# Tuning a helical minibinder against ferrous iron transport protein A

A glutamate sitting just after a loop proline is the landmark of this site on the target, ferrous iron transport protein A from Saprospirales. The binder is a 69-residue, three-helix miniprotein.

Target: MRLNNYSMHLLQLKKNESARIVDYLDKELASRLLTLGLLPETKLTYIRKAPFGGAHYIKFNGHAIALRENEALSIIIEKI

Starting binder: MSEAEVRRRLREILEKFERIREKYERLAAEGGSEAELRRRRRREKRRLKRQIPAELLEAVRELARRESQ

Folding the sequences together gives this model.
Amino acid sequence: MRLNNYSMHLLQLKKNESARIVDYLDKELASRLLTLGLLPETKLTYIRKAPFGGAHYIKFNGHAIALRENEALSIIIEKI
Amino acid sequence: MSEAEVRRRLREILEKFERIREKYERLAAEGGSEAELRRRRRREKRRLKRQIPAELLEAVRELARRESQ
Repeated sequence: MRLNNYSMHLLQLKKNESARIVDYLDKELASRLLTLGLLPETKLTYIRKAPFGGAHYIKFNGHAIALRENEALSIIIEKI
Repeated sequence: MSEAEVRRRLREILEKFERIREKYERLAAEGGSEAELRRRRRREKRRLKRQIPAELLEAVRELARRESQ
């Protein structure tokens, strides 16, 4: 049963698009993501991919952080 | 607040969000309006998020900053 009829992961956002965190694909990664401050219902904006690494920069609550690719793929969002 | 306490409190909060998800999955399986259930679920999640103590959120921010060093 799925109430999230159109689920997206974070990396489907284009540069400067904003979204709200809905869920996480991986419970183990969710614990780490919570430690970074990425809670359900948090609004975030995708900034850019790092030039030479797998890091993805996002902005939320006035801060920017870098996410590893597997972390970013695990974040389920709803586009705003 | 210690790192261990921050992680424990965040896990408790995650469990509360998981209970909201499970509640609404069950309600949807019982045949309710998907649009209404999505609105109710979001409202409950927003209320839970607002109840998170500011001191915990600040401790999370500090922990994240230390890990980036």

Nothing here is measured in a lab: both the structures and the effects of changes are computed. Each round is compared with the baseline, the best design so far. Changes always refer to binder residues.

## Round 1: L14Y+R38H

From what the model says, L14Y+R38H likely enhances binding greatly. The starting binder has no reliable placement on the target. Now Y14 on helix 1 rests against target Y24 and L34, while H38 on helix 2 meets target Y6 and hydrogen bonds to E78. Both rings suit partly polar, partly greasy surfaces, but their contributions aren't separated. The pair becomes the baseline.

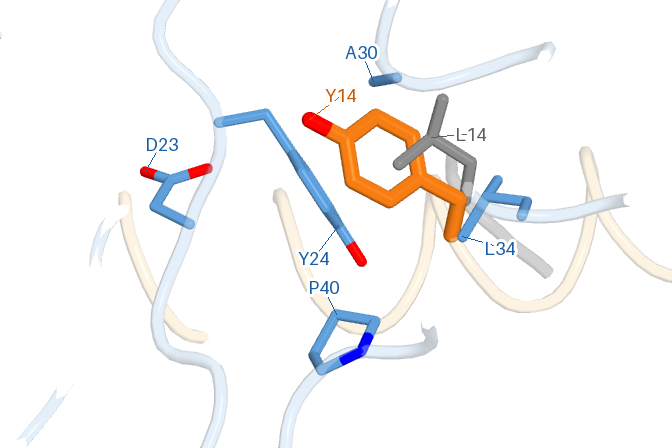
L14Y near target Y24, L34 and P40, with the old side chain gray, the new one orange and target residues blue. These views use one predicted model apiece and draw its polar contacts as dashes; the text counts only contacts that most of the models share.

## Round 2: R7P+H38Y

After R7P+H38Y, the predicted affinity is far lower. R7 on helix 1 leans on target T35 and H38 bonds to target E78, but the variant no longer docks convincingly. Proline may break the helix, tyrosine may be too large, or both.

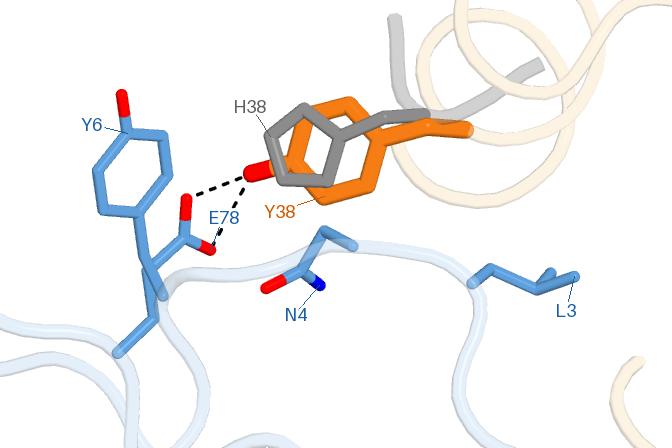
H38Y near target Y6 and E78.

## Round 3: R46N

The R46N variant's engagement with the target likely fades sharply. R46 on helix 2 only grazes target E41, yet asparagine leaves the binder without a dependable position. So faint a contact doesn't explain the loss.

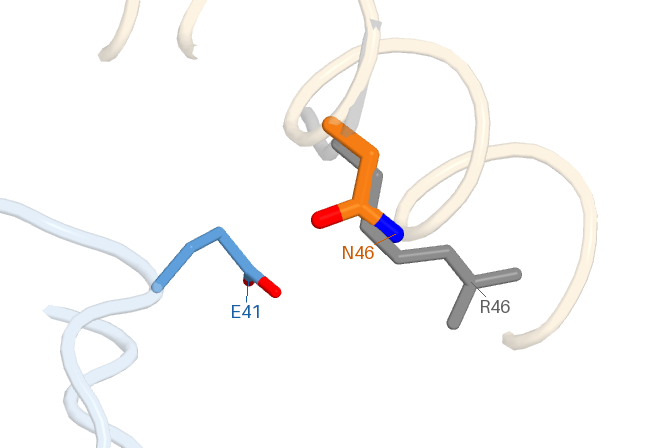
R46N beside target E41.

## Round 4: E25Q+L57F

What E25Q+L57F produces is much weaker predicted binding. In the baseline, E25 on helix 1 has no consistent partner and L57 on helix 3 just brushes target L39. The docking becomes uncertain, for reasons these contacts don't reveal.

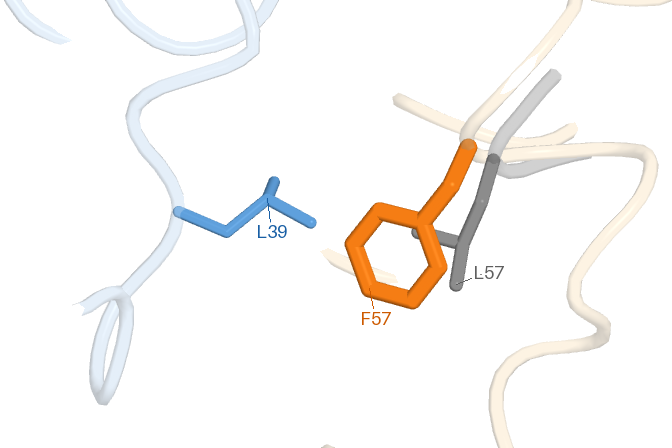
L57F beside target L39.

## Round 5: E25Q

The E25Q mutant is expected to bind less avidly than the baseline. Neither side chain holds on to the target, so any role for the negative charge is presumably indirect. The loss is smaller than in round 4, suggesting that L57F adds harm there.

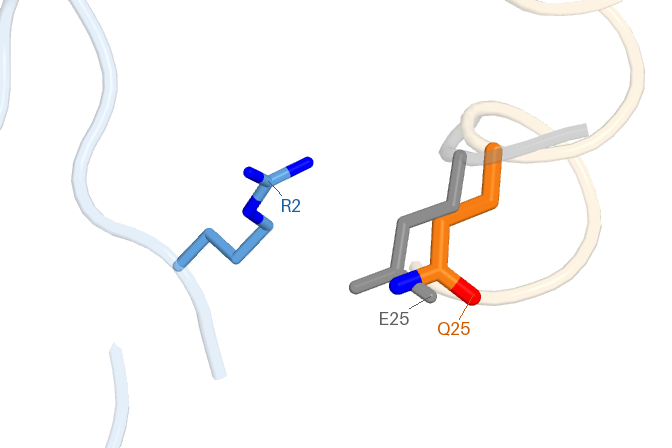
E25Q near target R2.

## Round 6: Y14L+K45Y

By the model's account, Y14L+K45Y likely diminishes binding severely. It removes both the ring lying against target Y24 and L34 and the salt bridge from K45 on helix 2 to target E41. No clear binding mode survives, and neither change can be singled out.

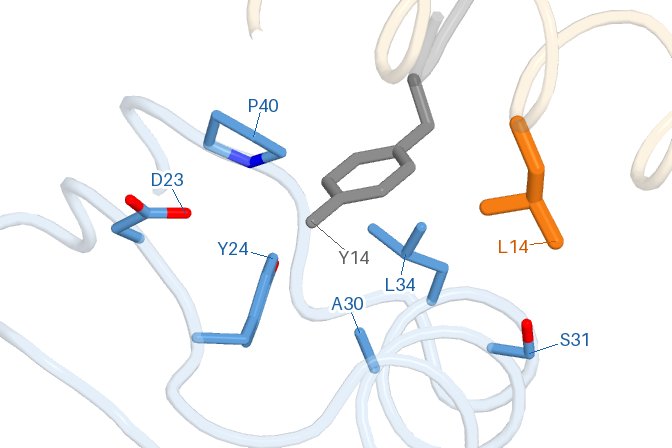
Y14L near target Y24, L34 and P40.

## Round 7: E34A+R46Q

After E34A+R46Q, the computed affinity is much lower, and the placement is unreliable. Alanine cannot reproduce the hydrogen bond from E34 on helix 2 to target N5, and offers little to neighboring Y6. Replacing R46 already hurts in round 3, though, so either change could be responsible.

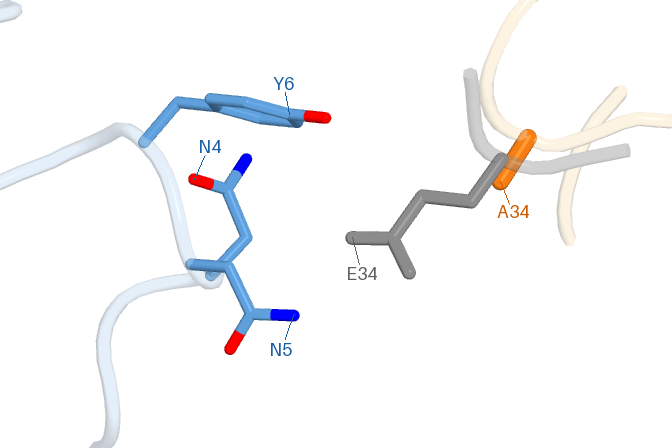
E34A near target N5 and Y6.

## Round 8: L10G+L57Y

The L10G+L57Y variant's hold on the target likely weakens greatly. Glycine strips away L10's packing against target L34 and T35 and may loosen helix 1. Tyrosine adds bulk where L57 only skims target L39. Either could account for the failure to settle on the target.

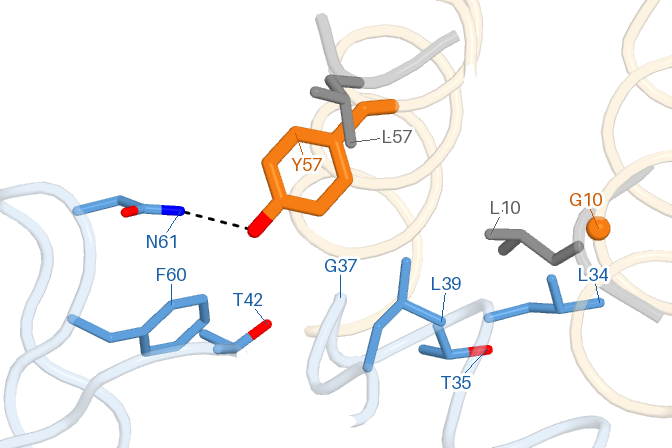
L10G+L57Y with target L34, T35 and L39.

## Round 9: K45S

What K45S produces is much tighter predicted binding. Serine gives up the salt bridge to target E41 but still sits against it. Elsewhere, binder Y14 gains a hydrogen bond to target D23, binder R21 meets that same aspartate, and binder E34 bonds to the backbone of target N5.

A short side chain plausibly lets both helices seat better, which would outweigh an exposed salt bridge competing with water. K45S joins the baseline.

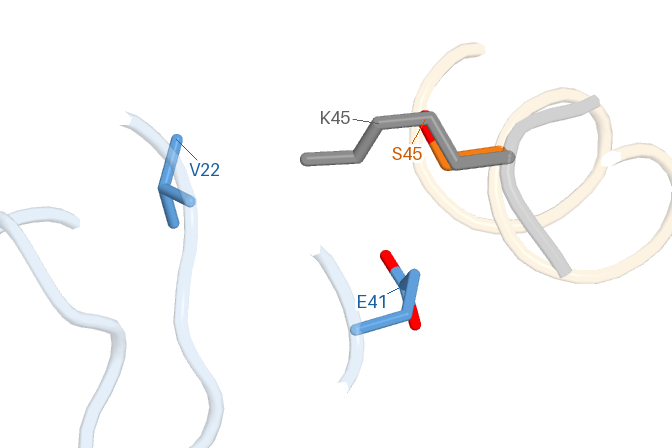
K45S near target V22 and E41.

## Round 10: S45D

The S45D mutant is predicted to bind less avidly than the baseline. Aspartate still contacts target E41 but puts two negative charges together. Binder Y14 loses target D23 and P40, and binder R41 loses its salt bridge to target E78, so the repulsion may disturb the wider fit.

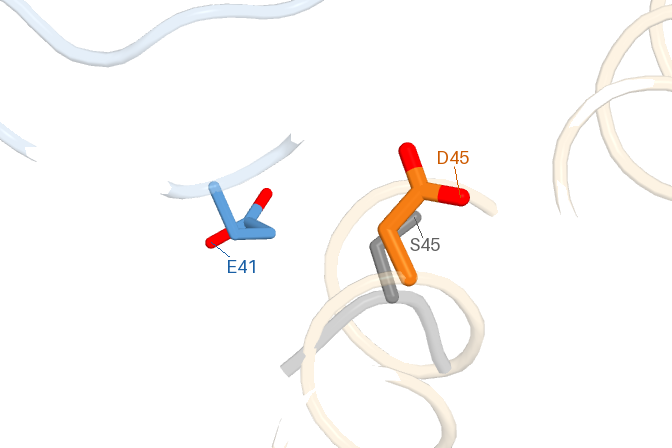
S45D beside target E41.

## Round 11: R7K+Y14W

Going by the model, R7K+Y14W likely cuts binding substantially. Lysine scarcely reaches target T35, which arginine lies against. Tryptophan keeps tyrosine's packing partners and adds target K27 and A30, but loses the hydrogen bond to target D23. Extra contact area doesn't rescue this pair.

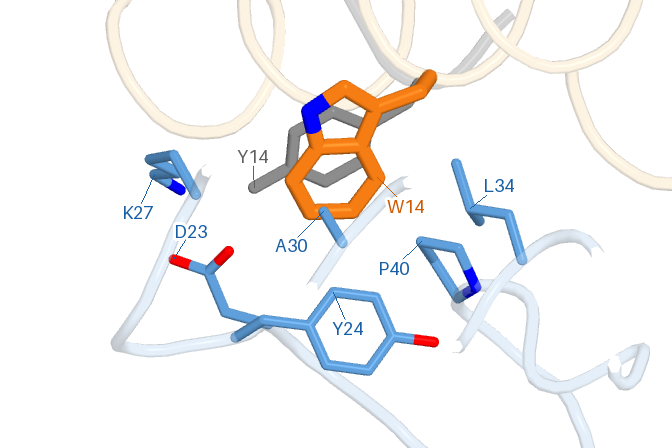
Y14W among target D23, Y24, K27, A30, L34 and P40.

## Round 12: S68Q

After S68Q, the predicted affinity is about the same. At the end of helix 3, serine has no regular partner and glutamine merely brushes target I65. Binder R42 loses its salt bridge to target E78 at no evident cost. The change isn't kept.

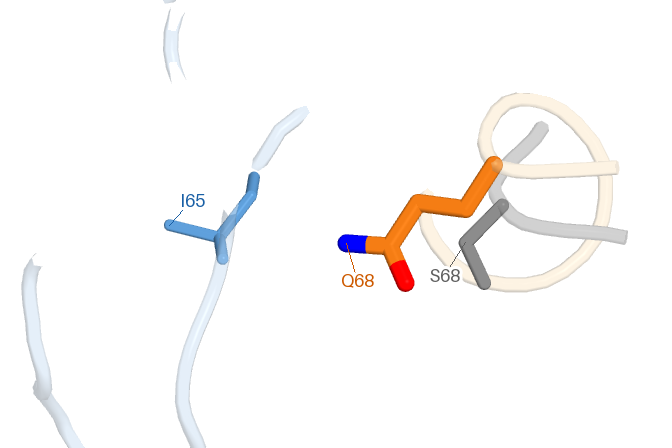
S68Q beside target I65.

## Round 13: R42K+R46N

The R42K+R46N variant's engagement likely fades. R42 on helix 2 pairs with target E41 and E78, whereas lysine hardly reaches E78. N46, like R46, makes only glancing contact, and a new hydrogen bond from binder K49 to the target E41 backbone doesn't compensate. Given round 3, R46N could be responsible by itself.

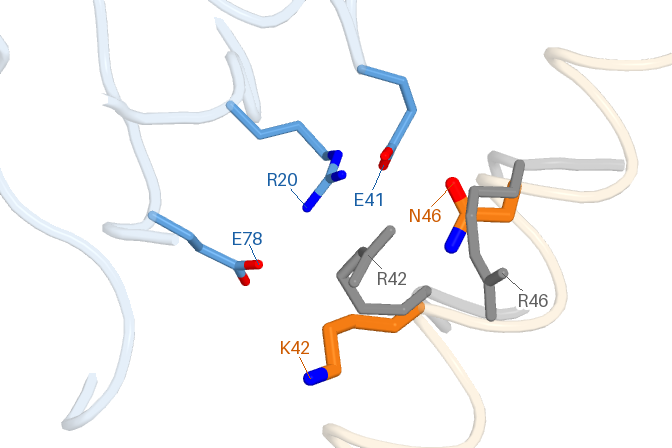
R42K+R46N near target R20, E41 and E78.

## Round 14: E25D+R42E

What E25D+R42E yields is essentially unaltered predicted binding. Position 25 stays acidic and marginal, near target R2. Position 42 loses its salt bridges and now faces the like charge of target E78, but no longer puts a positive charge against target R20. These effects may cancel. The baseline stays.

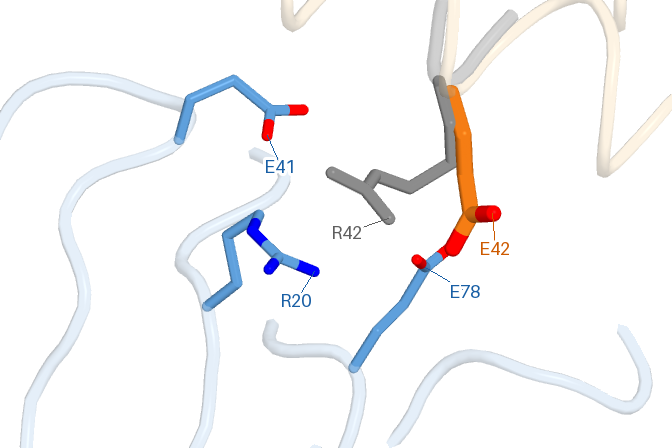
R42E near target R20, E41 and E78.

## Round 15: R61M

The R61M mutant is expected to bind about as well as the baseline. Arginine here on helix 3 makes no lasting contact, while methionine nestles against target F60 and H63. Methionine generally suits aromatic rings, but this patch seems to add little, and the change is dropped.

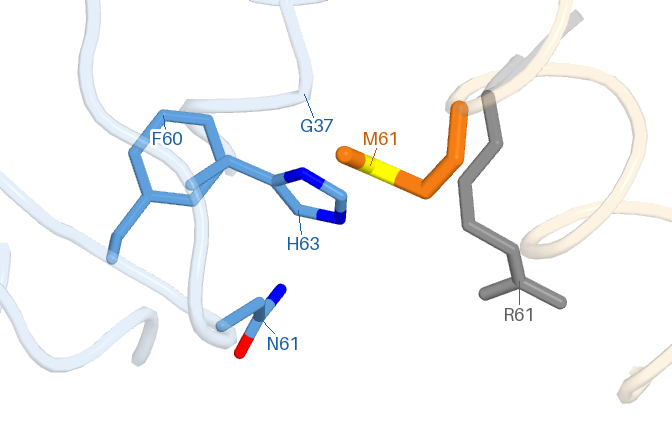
R61M near target F60 and H63.

## Round 16: L10K+L63I

From what the model says, L10K+L63I likely diminishes binding greatly. Lysine hydrogen bonds to target T35 but abandons the hydrophobic target L34, and isoleucine on helix 3 loses L63's contact with target T35. The binder shifts, pulling its Y14 away from target D23, Y24 and P40. Charge beside a greasy patch is a plausible cause, though it isn't tested alone.

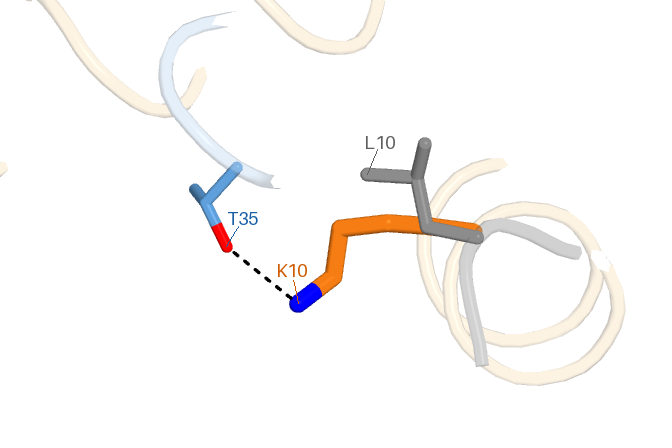
L10K beside target T35, with the old binder laid onto the new pose.

## Round 17: F17Y+L57A

After F17Y+L57A, the modelled affinity is far lower. Either ring at position 17 on helix 1 covers target P40, but binder Y14 loses its contact with that proline. Neither L57 nor A57 consistently meets the target. The added hydroxyl may upset the local fit, or alanine may weaken the binder's own packing.

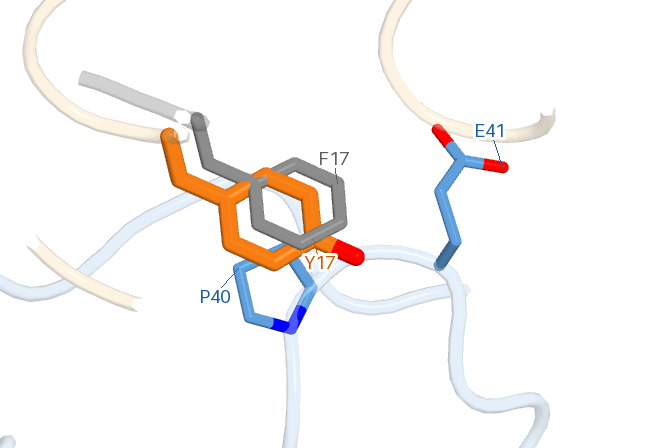
F17Y near target P40 and E41.

## Round 18: E34S+H38R

The E34S+H38R variant's engagement likely falls off steeply. Serine loses E34's hydrogen bonds to target N5 and its contact with Y6. Arginine still lies against target Y6 and E78, but lacks histidine's hydrogen bond to the latter. Reach and geometry may matter more here than complementary charge.

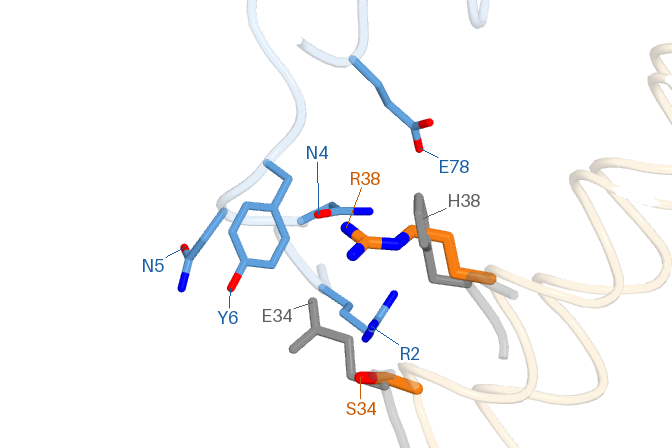
E34S+H38R near target N5, Y6 and E78.

## The resulting design and what the target wants

The best design by prediction is the round 9 baseline, carrying L14Y+R38H+K45S.

Final binder: MSEAEVRRRLREIYEKFERIREKYERLAAEGGSEAELHRRRRRESRRLKRQIPAELLEAVRELARRESQ

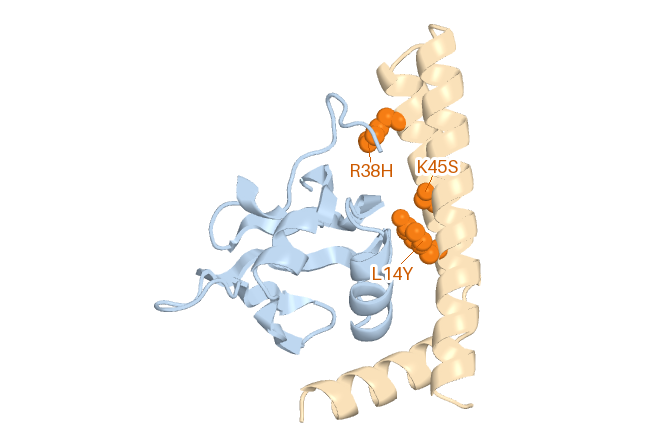
The final complex, with the target pale blue, the binder pale orange and L14Y+R38H+K45S as orange spheres.

On helix 1, the predictions favor hydrophobic and aromatic side chains, L10, Y14 and F17, over the patch formed by target Y24, L34, T35 and P40. Tyrosine also supplies a hydrogen bond to target D23. Alongside, binder E18 and R21 form salt bridges with target K27 and D23, respectively.

On helix 2, they favor E34 reaching target N5, H38 against target Y6 and E78, and a small, neutral serine at 45 facing target E41. Binder R41 pairs with both target glutamates, while position 42 appears more tolerant. On helix 3, L63 and A64 rest on target T35 and L36.

The predictions argue against lysine or aspartate at binder position 45 and, less cleanly because the changes come in pairs, against replacing L10, Y14 or H38. Be cautious with binder E25, R46 and L57 too: a residue that hardly meets the target can still matter to predicted binding.